Student: The target is a MucR family transcriptional regulator from Methylobacterium: MASELTLMTADIIALYLINNACSTQELPELIRSVHSALEDIERTSKPVEVQEAPPVPIETTVTPDYIISLEDGKPYKTLGRHLHTRGLTPEQYRRKWGLPPDYPMIAPTYAAERAALAKRGGFGRKAAADVQPAPNEAE

The starting design is an 84-residue minibinder: SEELRRRARELSDEIISLLKQFDEAYEQYGEIARERRRRGLGGGPSPETIREYLRKQRELEERLREALRELREVKREMEREARQ

In silico complex, binder last:
């Protein structure tokens, strides 16, 4: 089942290379691009043809505390898990709805909360030198 | 047949071209959004710009789906021909 997309990708690339040049450095990226596009087409098999533009200005969907998902109209602090359960990557979501590439996936206030928590409990976010006292100063 | 092989190659070329057009359209759209931000114009792209981008994306998606469907048909015909 999963190999159908892989086989189709290989077929398209092989046919393309008959008359087109592609360097060894470019080929892996081309393969990934074709495969990703086929996955995107399969995930969006139900077109949303009645949606022209977002029903509200894009800026109104982003508040400091939450982001309104255009998929269901509901607020979320992060879109990542919500989109994942719906089979969408953040980029697919942005392209689907015409959102700019810098459209946030995490509400600004929630992003600050996560950064603060990571600073207190997450040594991995600082480059190995974050054993400085801050994470253990929760007293 | 040679006609089927030629058509398969043409479809593959078209598919790759469409994928490049997807990326180019989105890159141009992202540039419009960044330019508005640099000028201090609040919000994102205008509704008109969003509609134009979405219309282009739907057009490209429809063409891509059609090309893929046709390529599958051509490959099926080539396999059938080879077994006779």
């Amino acid at each position: 089942m999963a190999s159908e997309l892989t086989l189709m990708t290989a077929d398209i690339i092989a046919l393309y290379l008959i008359n087109n040049a592609c360097s060894t450095q470019e080929l892996p990226e081309l393969i990934r691009s074709v495969h990703s596009a086929l996955e995107d087409i399969e995930r969006t098999s139900k077109p949303v043809e009645v949606q022209e533009a977002p029903p509200v200005p894009i800026e109104t969907t982003v508040t400091p505390d939450y982001i309104i998902s255009l998929e269901d109209g509901k607020p979320y602090k992060t879109l990542g898990r919500h989109l994942h359960t719906r089979g969408l990557t953040p980029e697919q979501y942005r392209r689907k709805w015409g959102l700019p590439p810098d459209y946030p996936m995490i509400a600004p206030t929630y992003a600050a909360e996560r950064a603060a928590l990571a600073k207190r409990g997450g040594f991995g976010r600082k480059a190995a030198a974050d054993v400085q006292p801050a994470p253990n100063e929760a007293e | 047949s040679e006609e089927l092989r030629r058509r398969a190659r043409e479809l593959s070329d078209e598919i790759i071209s469409l994928l490049k057009q997807f990326d180019e359209a989105y890159e141009q759209y992202g540039e419009i959004a960044r330019e508005r931000r640099r000028r201090g114009l609040g919000g994102g792209p205008s509704p008109e710009t969003i509609r134009e981008y979405l219309r282009k994306q739907r057009e490209l998606e429809e063409r891509l789906r059609e090309a893929l469907r046709e390529l599958r048909e051509v490959k099926r015909e080539m396999e059938r021909e080879a077994r006779q």

Where do they meet?

Tutor: The binder's two helices cover a nonpolar patch that includes target Met8, Ile12, Leu15, Ala37 and Ile41, and extend to the target's stretch from Arg95 to Asp102. Structures and outcomes alike are computed here, not measured in an assay. Each step starts from the running best, and its changes carry forward only if it improves on that design.

Student: Step one combines Arg9Tyr, Ser12Ile and Arg58Ile. What is being replaced?

Tutor: Arg9 rests on target Ile18, Ser12 sits against target Ile12 and Leu15, and both Ser12 and Arg58 hydrogen-bond to target backbone. The combination is predicted to be harmful. The variant cannot be placed reliably, and no single change can be blamed.

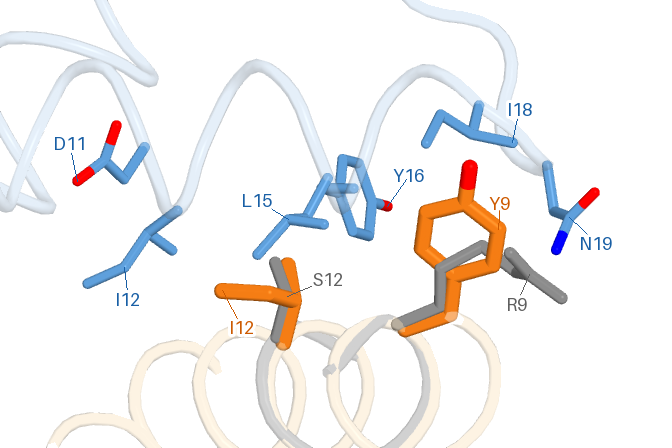
Ser12Ile and Arg9Tyr overlaid on the earlier pose near target Ile12, Leu15 and Ile18, with old side chains gray, new ones orange and target residues blue. Each close-up shows one of several predicted models, with close polar atoms joined by dashes; the discussion ignores those that don't recur across predictions.

Student: What about Tyr26Phe?

Tutor: Tyr26 lies against target Arg95 and Pro101 and hydrogen-bonds to the Leu99 backbone. Phenylalanine is predicted to weaken binding. Its placement is uncertain, but since it lacks only the hydroxyl, that hydrogen bond probably matters.

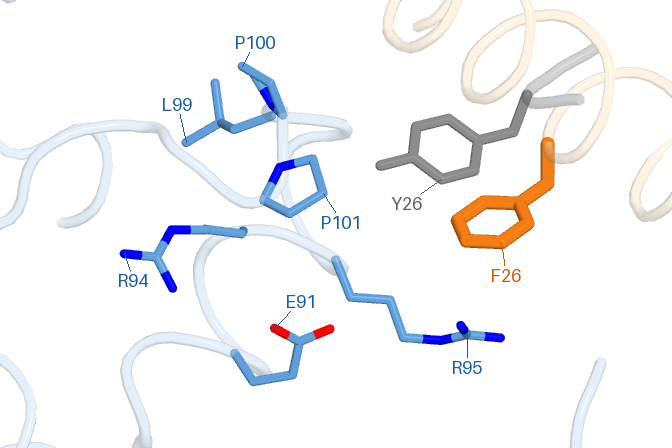
Tyr26Phe beside target Arg95, Leu99 and Pro101.

Student: And Ile50Arg, on the second helix?

Tutor: Ile50 touches target Ala53 and Ile58. The change is computed to be favorable and joins the running best. Arginine lies along target Pro54 and Ile58 and hydrogen-bonds to the backbones of Gln51, Glu52 and Trp97. Its stem likely preserves the packing while its tip reaches exposed carbonyls.

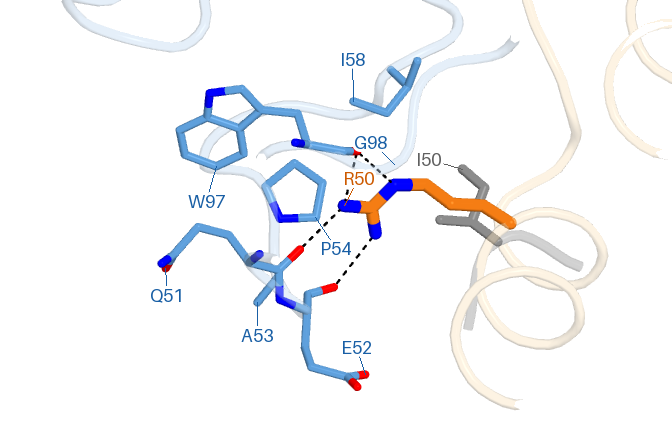
Ile50Arg among target Gln51, Glu52, Ile58 and Trp97.

Student: How does Asp13Phe fare?

Tutor: Asp13 hydrogen-bonds to target Asn20. The swap is predicted to be harmless, with no gain to keep. The ring leans on target Tyr16 and Asn20, perhaps making up for the lost bond.

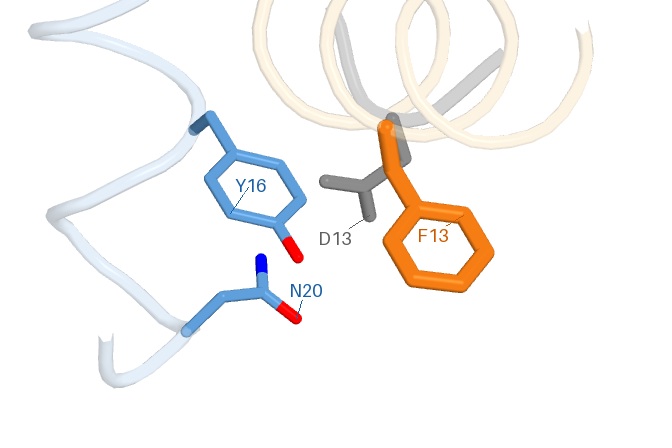
Asp13Phe with target Tyr16 and Asn20.

Student: What happens with Leu64Glu?

Tutor: Leu64 contacts target Ile41. Predicted binding hardly moves, so leucine stays. Glutamate touches the same residue, presumably through the nonpolar carbons beneath its charge.

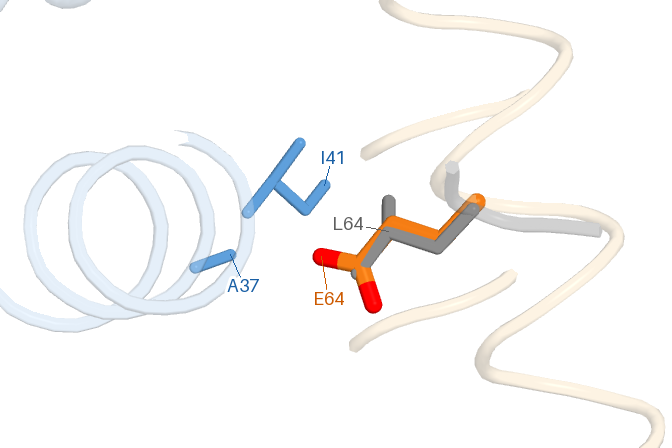
Leu64Glu near target Ala37 and Ile41.

Student: And Leu19Val?

Tutor: Leu19, on the first helix, meets target Val34 and Ala37. Valine is predicted to strengthen binding and is kept. It holds both contacts and adds target Ser33, to which binder Asp23 now hydrogen-bonds. A shorter side chain may let the helices settle together.

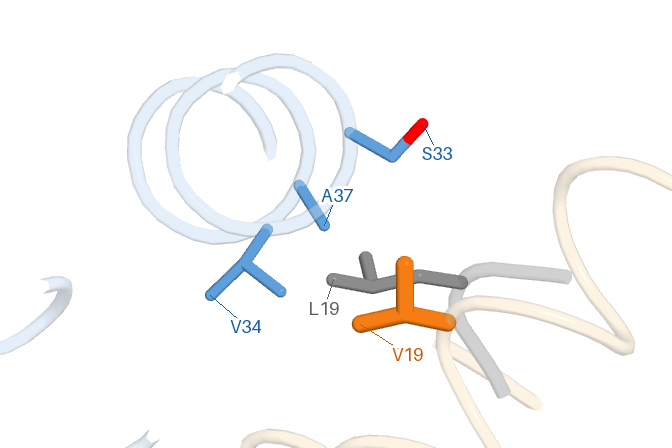
Leu19Val facing target Ser33, Val34 and Ala37.

Student: What does Leu68Met do?

Tutor: Leu68 nestles among target Met8, Leu38 and Ile41. The change is computed to be neutral and is set aside. Methionine trades target Ile41 for Ile12, apparently an even exchange of nonpolar contact.

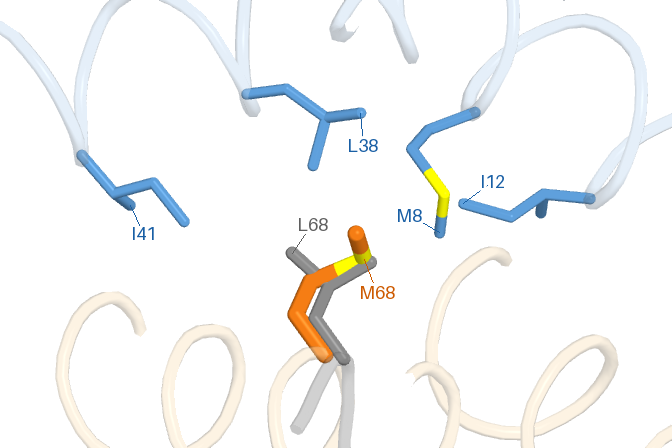
Leu68Met among target Met8, Ile12, Leu38 and Ile41.

Student: How about Asp23Glu?

Tutor: Asp23 has that hydrogen bond to target Ser33. Lengthening it is predicted to make little difference, so aspartate remains. Glutamate touches Ser33 and forms a salt bridge with target Arg95, so one polar link seems to replace another.

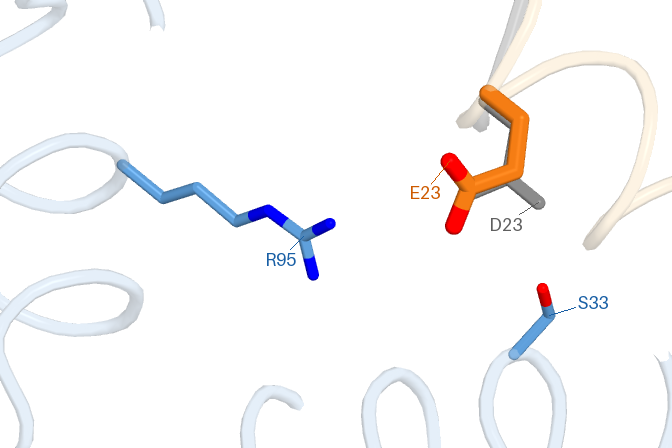
Asp23Glu with target Ser33 and Arg95.

Student: Step nine brings Ser12Pro, Phe22His and Gly43Ile together. What follows?

Tutor: Ser12 touches target Ile12 and Leu15, Phe22 has no consistent partner, and Gly43, in the loop, only grazes target Glu59. The set is predicted to be harmless but is not adopted. On the target, proline meets Leu15 and Tyr16, histidine Asp40, and isoleucine Val62 and Pro104. Binder Ala8, Arg9 and Ile16 lose contacts, so gains and losses may cancel.

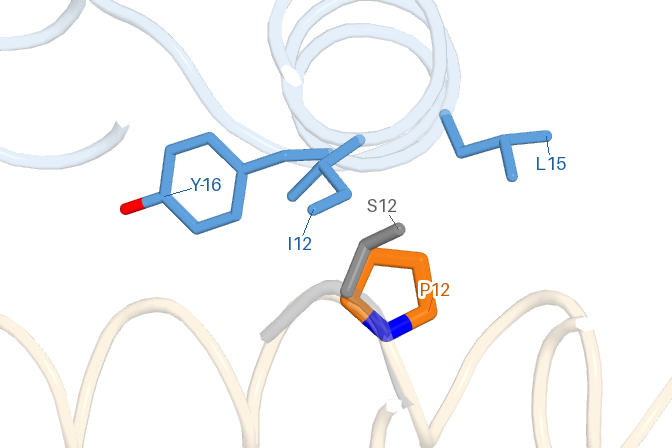
Ser12Pro beside target Ile12, Leu15 and Tyr16.

Student: And Ser12Ile alone?

Tutor: Serine again starts against target Ile12 and Leu15. This change is computed to be unfavorable. Isoleucine adds target Tyr16, but binder Ala8, Arg9 and Ile16 lose target Leu15, Ile18 and Ile12, respectively. Extra bulk may displace its neighbors; the proline variant shows the same losses, possibly offset by its companion changes.

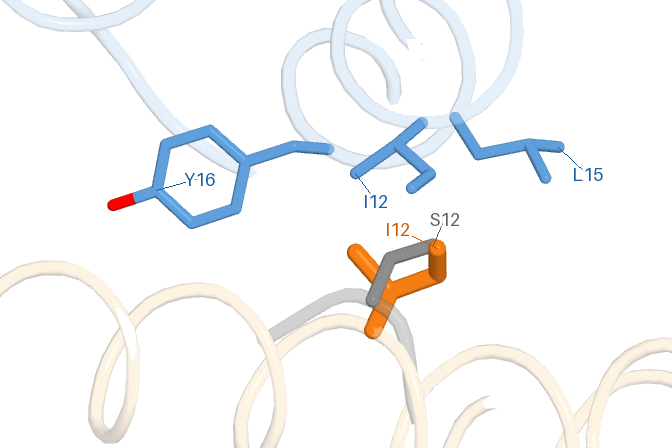
Ser12Ile beside target Ile12, Leu15 and Tyr16.

Student: What of Pro45Tyr, in the loop?

Tutor: Pro45 rests on target Pro100. The predicted effect is neutral, and proline stays. Tyrosine keeps that contact and also reaches target Ile58, Glu59 and Tyr103. The contacts do not explain why this brings no benefit.

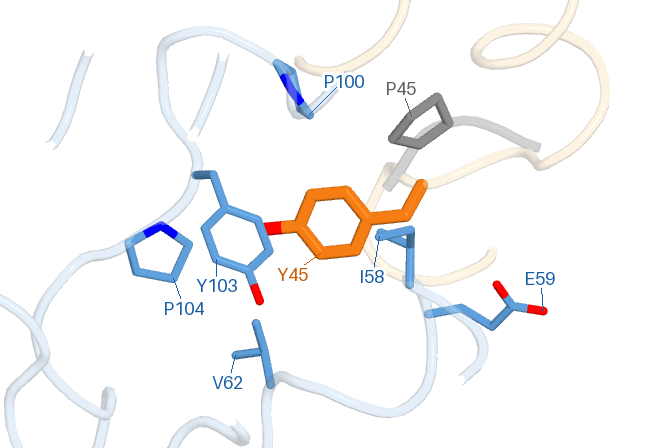
Pro45Tyr near target Ile58, Glu59, Pro100 and Tyr103.

Student: How does Ile16Leu compare?

Tutor: Ile16 fits against target Ile12, Tyr16 and Leu30. Leucine is predicted to weaken binding. It exchanges target Ile12 for Val34, and binder Ser12 loses Ile12 too. Isoleucine's branch near the backbone probably suits this spot better.

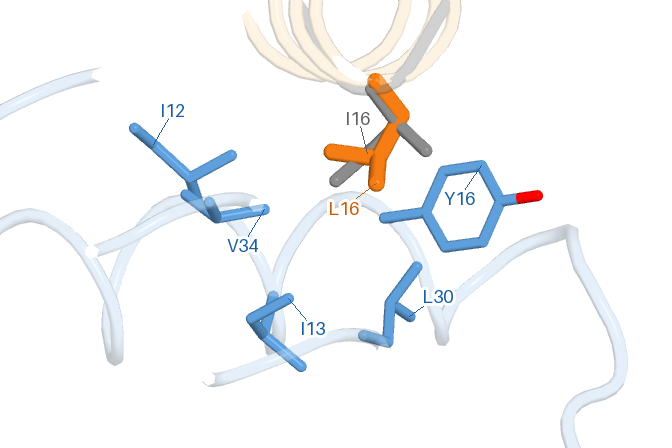
Ile16Leu among target Ile12, Tyr16, Leu30 and Val34.

Student: And Phe22Tyr?

Tutor: Phe22 still lacks a regular target contact. Adding the hydroxyl is predicted to be helpful, giving a new running best. Tyrosine lies against target Ala37, Asp40 and Arg95 and hydrogen-bonds to Asp40, which plausibly holds the ring in place.

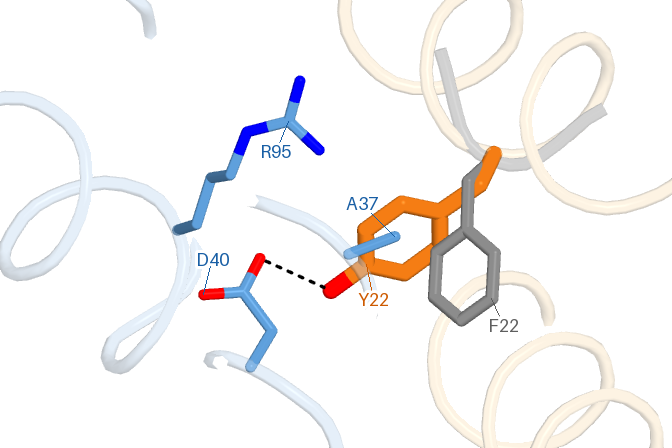
Phe22Tyr with target Ala37, Asp40 and Arg95.

Student: What comes of Tyr22Arg with Tyr53Asn and Leu71Met?

Tutor: Tyr22 has the contacts just described, Tyr53 touches target Gly98, and Leu71 touches target Ile12. Together the changes are predicted to strengthen binding, and all carry forward. Arg22 forms a salt bridge with target Asp40, though close to the like charge of Arg95. Asn53 only brushes Gly98, while Met71 settles on target Met8 and Leu15. The charge pair or the flexible methionine could be responsible, but neither is isolated.

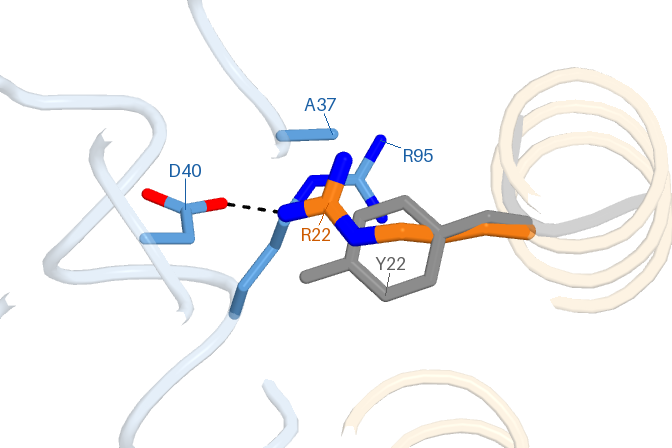
Tyr22Arg with target Ala37, Asp40 and Arg95.

Student: And Arg22Tyr with Pro45Ser and Arg72Met?

Tutor: Arg22 pairs with target Asp40, Pro45 touches target Pro100, and Arg72 bridges target Glu4 and Glu42. This set is computed to be unfavorable. Tyrosine restores its hydrogen bond to Asp40, but serine finds no lasting partner and methionine merely skims target Met8. The lost salt bridges are a plausible cause, although the three effects cannot be separated.

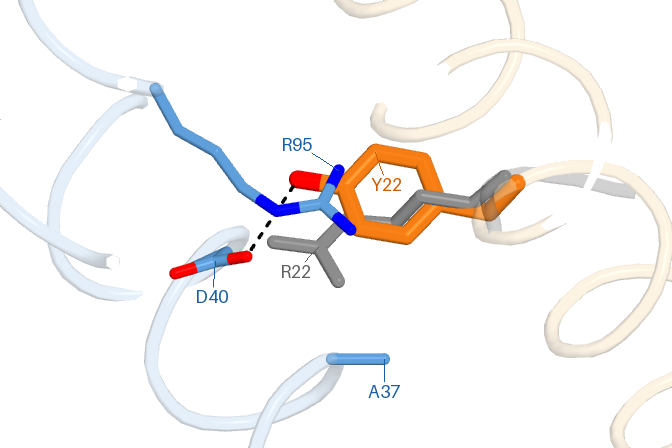
Arg22Tyr with target Ala37, Asp40 and Arg95.

Student: What does Glu61Val do?

Tutor: Glu61 leans on target Ile41. Valine is predicted to be harmful. It keeps that contact, while binder Val19, Arg55 and Arg58 lose contacts elsewhere. Valine's poorer fit to helical geometry might contribute, but the local contact offers no explanation.

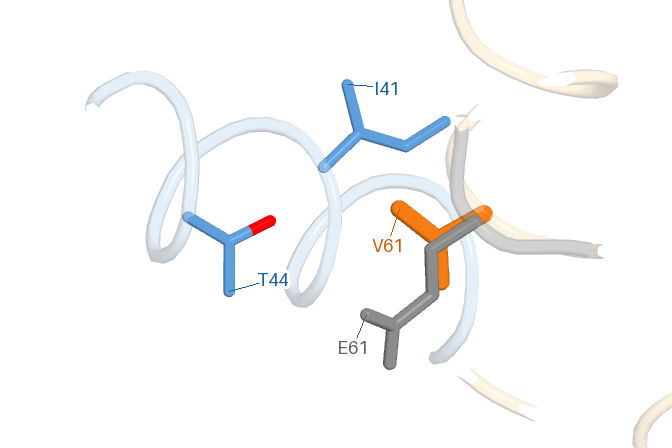
Glu61Val near target Ile41 and Thr44.

Student: And Leu64Asn?

Tutor: Leu64 now covers target Ala37 and Ile41. Asparagine is predicted to weaken binding greatly, and no dependable pose emerges. Since glutamate is tolerated in an earlier design, polarity alone is an unlikely reason. Asparagine may be too short to offer Ile41 a nonpolar stem.

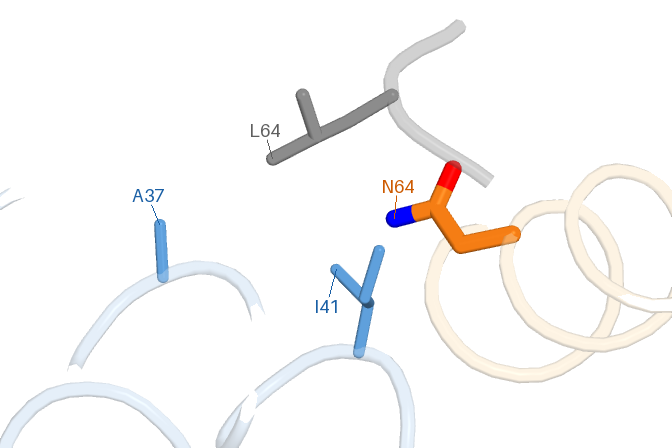
Leu64Asn overlaid on the earlier pose near target Ala37 and Ile41.

Student: Which design is best overall?

Tutor: The one from step fourteen, which differs from the start by Leu19Val, Phe22Arg, Ile50Arg, Tyr53Asn and Leu71Met. It is predicted to bind far better than the start, with a confidently modelled interface. Its sequence is: SEELRRRARELSDEIISLVKQRDEAYEQYGEIARERRRRGLGGGPSPETRRENLRKQRELEERLREALREMREVKREMEREARQ

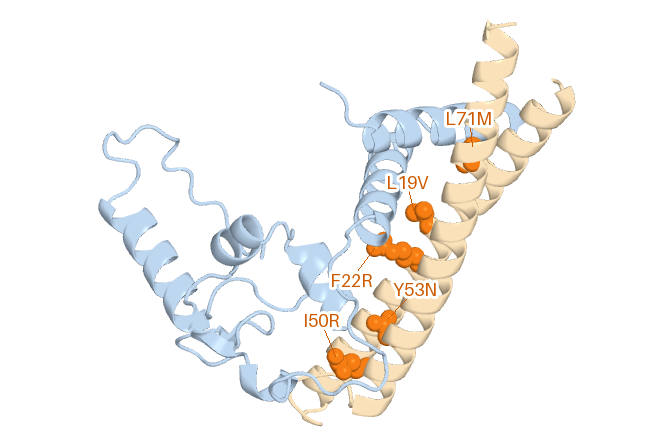
The final complex, with the target pale blue, the binder pale orange and side chains that differ from the start as orange spheres.

Student: So what does this target want from a binder?

Tutor: The predictions favor a closely fitted, mostly nonpolar center: on the binder, a small serine at 12, isoleucine at 16, valine at 19, leucine or methionine at 68, and a side chain at 64 long enough to cover target Ile41.

Around that center they favor polar groups that reach a partner. Binder Tyr26 and Arg50 bond to target backbone, and tyrosine or arginine at 22 engages target Asp40. Binder Met71 on the nonpolar patch and Arg72 between the target's glutamates may help too, though the evidence comes from combined changes.

They disfavor isoleucine at 12, leucine at 16, losing the hydroxyl at 26, valine at 61 and, above all, asparagine at 64. Extra aromatic contact at 13 or 45 brings no predicted gain.